A phenylalanine on a strand of the target, a bacterial ubiquitin Mut7-C domain-containing protein, offers its ring to the second binding loop (CDR2) of a nanobody. Around it lie other hydrophobic side chains and a loop with accessible glycine backbone. All structures and effects on binding described here are inferred by computation, not observed.

Target sequence: MKLTVKCFATLMPLTPPGGSLEFHGTDVCDLLRQLSIPESEARIIFVNGIGVEKDALLHDGDRVGIFPPVGGG

Starting nanobody: QVQLVESGGGLVQAGDSLRLSCAASGRTSSILIMAWFRQAPGKEREFVAAILPAYGATYYADSVRGRFTISKDNAKNTVNLRMNSLKSEDTAIYYCAAMVGRRLGPIADENYYDYWGQGTQVTVSS

Predicted starting complex, target first:
């Protein structure tokens, strides 16, 4: 499936080139693994403007924002 | 514990620009999301735009995308809404709202916002 992904703050360098990703898993947790983002670094996840938990399922065309903890870590 | 005060509303002509500001005070470090909603006469209150101030991430309603810009003032606990190419359909009371993130949900759902300003009137005449 294809996703649009943007990582913020300290995670910004892990944003896929062009913001587009061919995703090979099923949920947010799988996405974090594919992007090599430790779960502790993903404090907030938005999918299509909706805050979700890491077990949320992803679908083709989803727009995902990944936000790290504020103030360190 | 968080107080929000909107400013910058007024009467303008169609095609004009206007800048709204929302000043936050109190326990502002708890604010995760700041947003603008608006309510036109005879309509339900609707989402306009939001920003996650710590990250700079922004979200817009389709009806305002490309015309409105939400931004944070770096030196202040202030969020601005720059409204360009205003139309009569933009006439509404504009409300500032803040979400502290006790539970996350749709960014456009007013029921997830904990604190609200009293609103500022924007009137766009032809």
């Amino acid at each position: 499936m294809k996703l649009t992904v943007k990582c913020f703050a300290t995670l910004m360098p892990l944003t896929p080139p062009g913001g587009s990703l061919e995703f090979h898993g099923t949920d947010v947790c799988d996405l974090l693994r594919q992007l090599s983002i430790p779960e502790s670094e993903a404090r907030i996840i938005f999918v299509n403007g909706i805050g979700v938990e890491k077990d949320a399922l992803l679908h083709d065309g989803d727009r995902v924002g990944i936000f790290p903890p504020v103030g360190g870590g | 514990q968080v107080q929000l005060v909107e400013s910058g509303g007024g009467l303008v002509q169609a095609g004009d620009s206007l800048r709204l500001s929302c000043a936050a005070s109190g326990r502002t470090s708890s604010i995760l999301i700041m947003a603008w909603f608006r309510q036109a006469p005879g309509k339900e209150r609707e989402f306009v735009a939001a920003i996650l101030p710590a990250y700079g991430a922004t979200y817009y309603a389709d009806s305002v995308r490309g015309r409105f810009t939400i931004s944070k003032d770096n030196a202040k606990n202030t969020v601005n809404l720059r409204m360009n190419s205003l139309k009569s359909e933009d006439t509404a009371i504009y409300y500032c709202a803040a979400m502290v993130g006790r539970r996350l949900g749709p960014i456009a759902d007013e029921n997830y916002y904990d604190y609200w300003g009293q609103g500022t009137q924007v009137t766009v005449s032809s």

Numbering is sequential along each chain and follows no antibody scheme. That phenylalanine, Phe67, meets the nanobody's Leu52, Tyr55 and Ala57. In CDR1, Leu32 and Ile33 rest against target Ile44 and Phe46, respectively, while Gly105 and Ile107 of CDR3 form backbone hydrogen bonds with target Gly51 and Gly49. Each round makes substitutions in the best nanobody so far, called the reference, and is compared with it.

## Round 1: positions 104 and 108

With Leu104→Arg/Ala108→Ser in CDR3, the design ranks about level with the reference, which is retained. Leu104 lies against target Ile44 and Gly51, whereas arginine reaches target Val52 and Glu53. Position 108 makes no stable contact either way. The binder's Arg102 gains a hydrogen bond to the backbone of target Arg43, but its Pro106 loosens from target Ile50, so gains and losses may cancel.

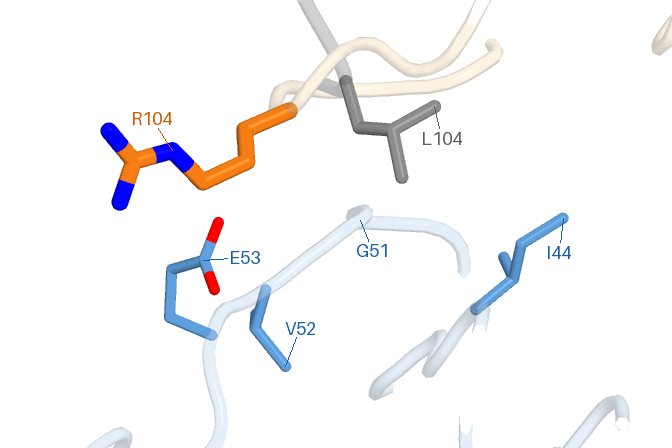
Leu104→Arg, with the old side chain in gray, the new in orange, and target Ile44, Gly51, Val52 and Glu53 in blue. These views use one predicted model apiece and draw its polar contacts as dashes; the discussion ignores those that don't recur across predictions.

## Round 2: positions 54, 55 and 59

The CDR2 variant Ala54→Phe/Tyr55→Trp/Tyr59→Val ranks far lower. In the reference, Ala54 grazes target Val70, Tyr59 meets target Gly49, and Tyr55 nestles among target Phe8, Phe67, Pro68 and Val70. The variant cannot be placed reliably, so crowding by two enlarged neighbours is only a possible explanation.

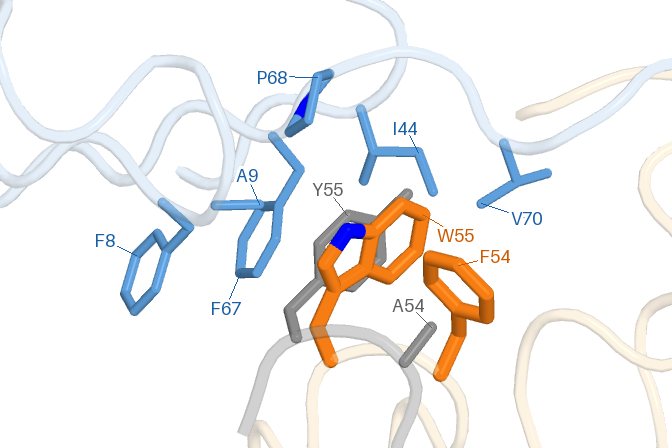
Tyr55→Trp and Ala54→Phe beside target Phe8, Phe67, Pro68 and Val70.

## Round 3: positions 100, 102 and 104

Val100→Leu/Arg102→Phe/Leu104→Arg is expected to give a stronger binder and becomes the reference. Where Arg102 has no lasting contact, phenylalanine covers target Ile44, Phe46 and Gly51. Arg104 again reaches target Val52 and Glu53, Pro106 again loosens from target Ile50, and position 100 stays unengaged. Burying hydrophobic surface under the new ring plausibly explains the gain, although that substitution is not tested alone.

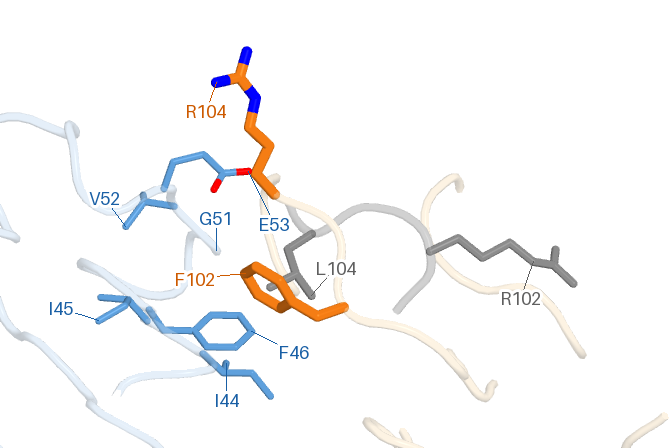
Arg102→Phe and Leu104→Arg with target Ile44, Phe46, Gly51, Val52 and Glu53.

## Round 4: positions 52 and 102

A much weaker binder is expected from Leu52→Arg/Phe102→Trp. Both substitutions alter hydrophobic contacts, those of Leu52 with target Phe67 and of Phe102 with target Ile44 and Phe46. No dependable binding geometry emerges; the charge may be poorly tolerated beside nonpolar surface, or the indole may be too large.

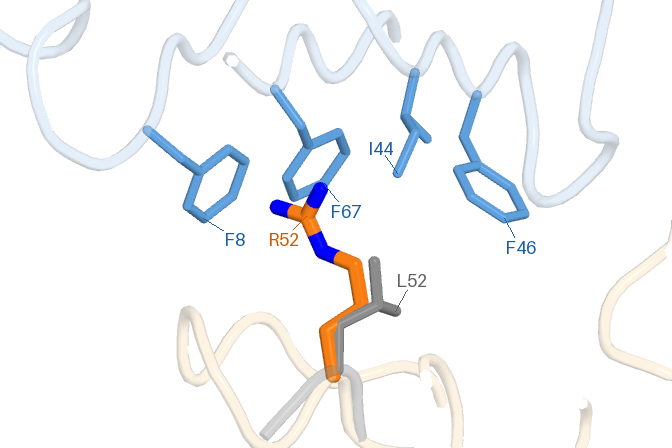
Leu52→Arg, laid onto the reference pose, near target Phe8, Ile44, Phe46 and Phe67.

## Round 5: positions 55 and 106

Tyr55→Phe/Pro106→Tyr ranks lower. Phe55 keeps the ring contacts and adds target Ala9, but without a hydroxyl it loses the hydrogen bond to the backbone of target Pro68. Tyr106 engages target Gly49 and Ile50 more fully than proline, while the binder's Tyr59 loses a contact with target Phe46. The added packing apparently fails to repay these losses.

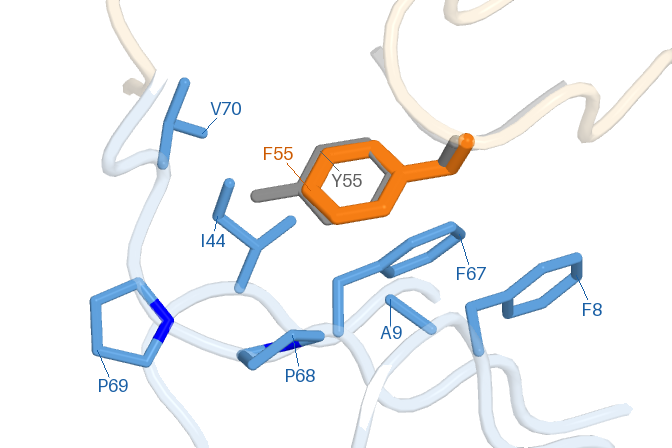
Tyr55→Phe among target Phe8, Ala9, Phe67, Pro68 and Val70.

## Round 6: positions 55 and 59

The design carrying Tyr55→His/Tyr59→Phe ranks far lower. His55 preserves the tyrosine's partners, including the hydrogen bond to target Pro68, and Phe59 still meets target Phe46 and Gly49. The contacts do not explain this drop.

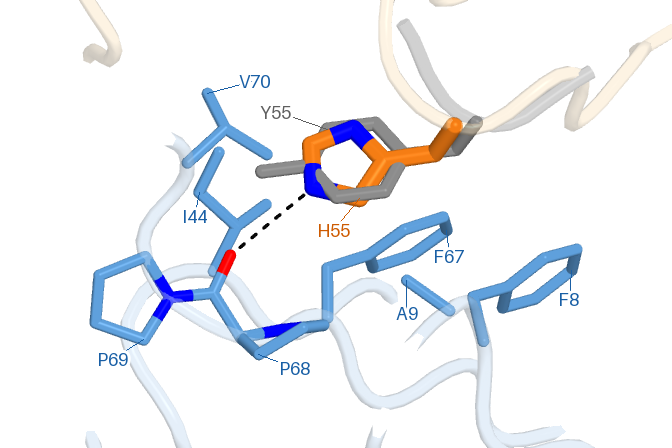
Tyr55→His with target Phe8, Phe67, Pro68 and Val70.

## Round 7: positions 57 and 102

Ala57→Val/Phe102→Leu is expected to be a much weaker binder, and its position on the target is uncertain. In the reference, the methyl group of Ala57 fits against target Phe8 and Phe67, where a branched valine may lack room. Leucine may also cover target Ile44 and Phe46 less well than a flat ring.

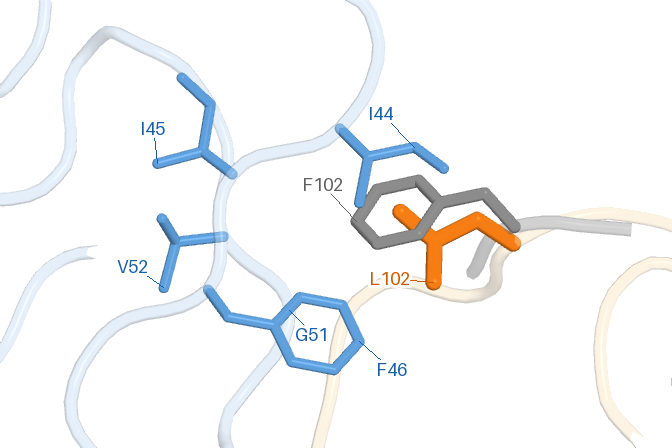
Phe102→Leu near target Ile44, Phe46 and Gly51.

## Round 8: positions 52 and 105

After Leu52→Val/Gly105→Ser, the design ranks far lower and yields no trustworthy complex. The shorter valine may fall short of target Phe67. Gly105 pairs its backbone with target Gly51, and adding a side chain could hinder that close approach or change the loop's conformation.

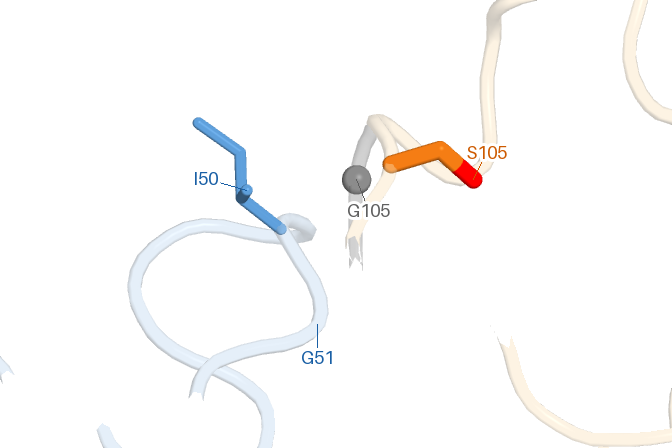
Gly105→Ser beside target Ile50 and Gly51.

## Round 9: positions 99 and 108

Met99→Leu/Ala108→Ser ranks higher, and both substitutions pass into the reference. Neither CDR3 position holds a steady contact with the target before or after, so the interface offers no direct explanation. An effect on loop shape is conceivable. Ser108 also appears in the neutral round 1, but in a different background, which leaves the credit unresolved.

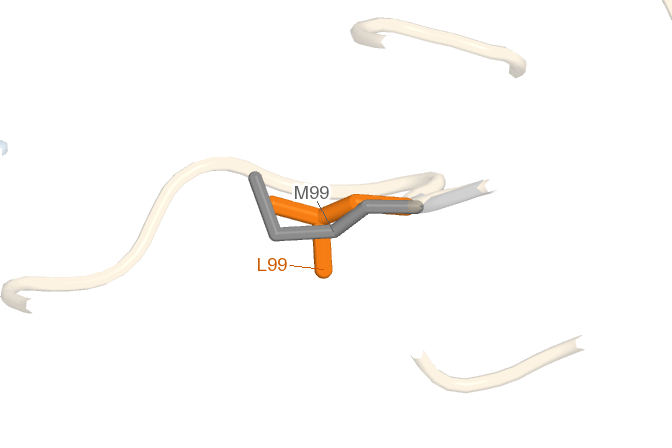
Met99→Leu, with no target residue close enough to be drawn.

## Round 10: positions 33, 102 and 112

Ile33→Asp/Phe102→Tyr/Tyr112→Ser is expected to make a far weaker binder. All three original residues adjoin target Phe46, Tyr112 only lightly, and the variant has no reliable placement. A carboxylate and new hydroxyl positions around this ring could be costly, since burying polar groups strips them of water.

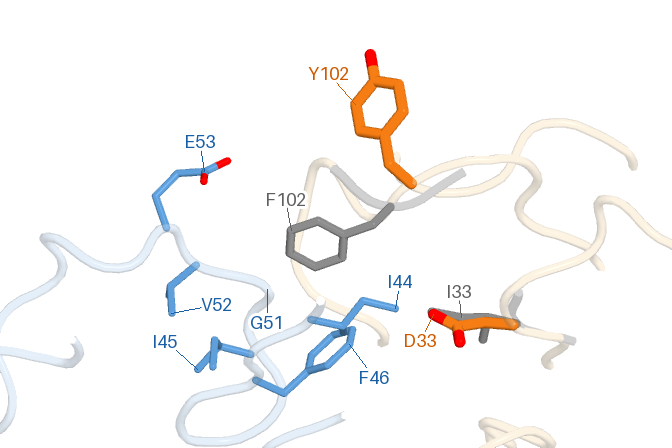
Phe102→Tyr and Ile33→Asp, laid onto the reference pose, near target Ile44, Phe46 and Gly51.

## Round 11: positions 54, 102 and 104

The combination Ala54→Ser/Phe102→Leu/Arg104→Phe ranks lower. Leu102 retains target Ile44 but gives up Phe46 and Gly51. Phe104 adds target Gly51 to Val52 and Glu53, Tyr55 gains target Ile44, and Ser54, like alanine, only brushes target Val70. Poorer coverage of target Phe46, or loss of the positive charge near Glu53, may outweigh the additions.

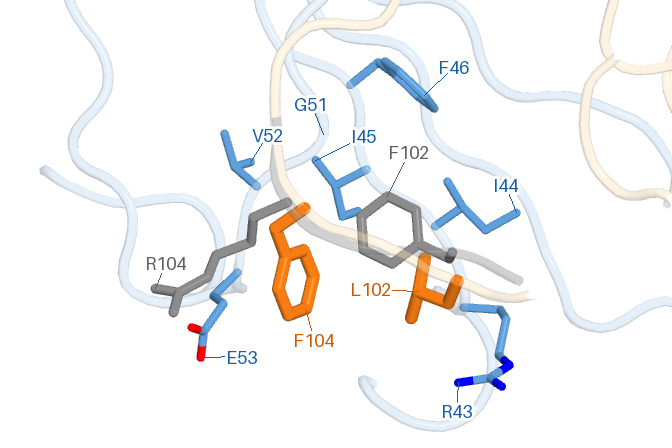
Phe102→Leu and Arg104→Phe with target Ile44, Phe46, Gly51, Val52 and Glu53.

## Round 12: positions 55 and 59

With Tyr55→Trp/Tyr59→Leu, a much weaker binder is expected. Trp55 keeps the tyrosine's contacts and the hydrogen bond to target Pro68, and also reaches target Ile44. Leu59, however, scarcely reaches target Gly49. That loss may matter, as may the fit of the indole; the two effects cannot be separated.

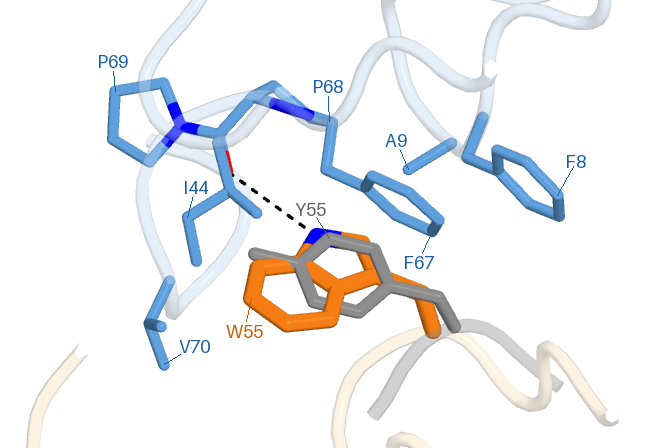
Tyr55→Trp among target Phe8, Ile44, Phe67, Pro68 and Val70.

## Round 13: positions 33 and 102

Ile33→Ala/Phe102→Pro ranks far below the reference. Ala33 has no stable contact, and Pro102 keeps only target Ile44. Target Phe46 thus loses two hydrophobic partners at once, a likely cost, and proline may additionally distort CDR3.

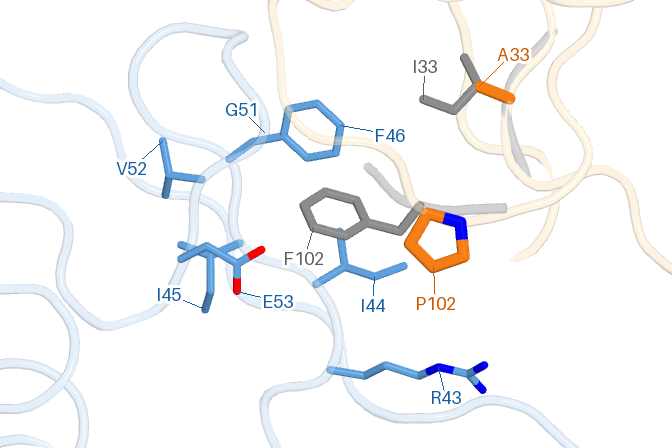
Phe102→Pro and Ile33→Ala beside target Ile44, Phe46 and Gly51.

## Round 14: positions 59, 103 and 112

The variant Tyr59→His/Arg103→Glu/Tyr112→Ser is expected to be a much weaker binder. In the reference, Tyr59 lies on target Gly49, Arg103 skims target Gly51, and Tyr112 skims target Phe46 and Gly51. Losing two large rings or reversing a charge could disturb this edge of the interface, but without a credible model of the complex the cause remains open.

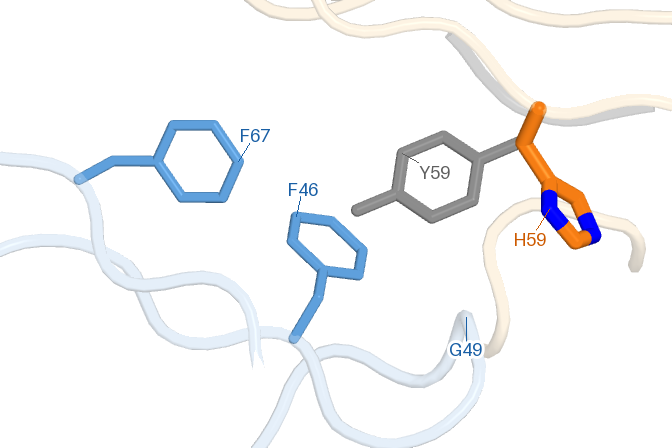
Tyr59→His, laid onto the reference pose, near target Phe46, Gly49 and Phe67.

## Round 15: positions 55 and 104

Tyr55→Leu/Arg104→His ranks much lower. Leu55 still meets target Phe67, Pro68 and Val70, but loses Phe8 and the hydrogen bond to Pro68. His104 gains contact with target Gly51 and a hydrogen bond to Glu53, which seemingly cannot make up for removing the tyrosine and arginine.

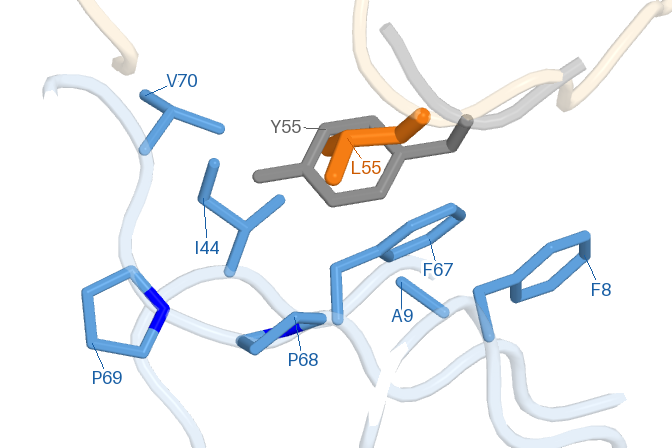
Tyr55→Leu with target Phe8, Phe67, Pro68 and Val70.

## Round 16: positions 59, 106 and 112

A far weaker binder is expected from Tyr59→His/Pro106→Asp/Tyr112→His. His59 makes only glancing contact with target Gly49, His112 disengages, and Asp106 sets a charge against the nonpolar target Ile50. Target Phe46 gains the binder's Leu52 as a partner but loses its Phe102. Reduced aromatic packing and the poorly matched charge may both contribute.

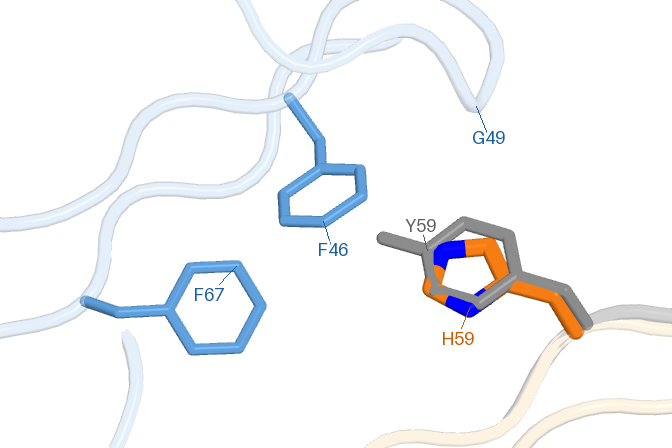
Tyr59→His beside target Phe46, Gly49 and Phe67.

## What the predictions favor

The best design is that of round 9, carrying Met99→Leu/Val100→Leu/Arg102→Phe/Leu104→Arg/Ala108→Ser. It ranks far higher than the starting nanobody, and its interface is predicted with moderate confidence.

Final sequence: QVQLVESGGGLVQAGDSLRLSCAASGRTSSILIMAWFRQAPGKEREFVAAILPAYGATYYADSVRGRFTISKDNAKNTVNLRMNSLKSEDTAIYYCAALLGFRRGPISDENYYDYWGQGTQVTVSS

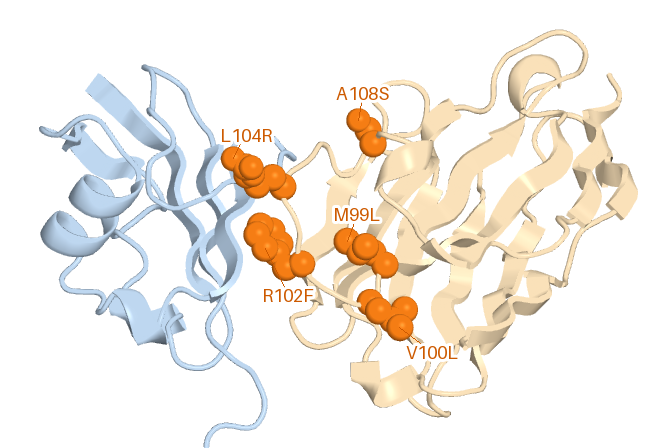
The whole final complex, with the target in pale blue, the binder in pale orange and the side chains that differ from the start as orange spheres.

The predictions favor a binder that covers the target's hydrophobic strands and satisfies the backbone of the adjoining loops. Over target Ile44 and Phe46, they favor aliphatic Leu32 and Ile33 together with the ring of Phe102. Around target Phe67, they favor Leu52, a small Ala57, and Tyr55, which combines aromatic packing with a hydrogen bond to target Pro68. Along target Gly49 to Glu53, the preferred arrangement has Tyr59 over Gly49, backbone pairing through Gly105 and Ile107, and Arg104 near the glutamate, although arginine shows no independent benefit.

Designs fare worse when they bring charge onto the hydrophobic face, shorten the side chains covering it, enlarge Ala57 or Gly105, or replace Tyr55, Tyr59 or Phe102, even with other aromatics. Because every substitution is tested alongside others, these are preferences inferred from combinations. Together they favor leaving CDR2 and the backbone pairing intact while CDR3 supplies a well-fitted nonpolar ring over target Ile44 and Phe46.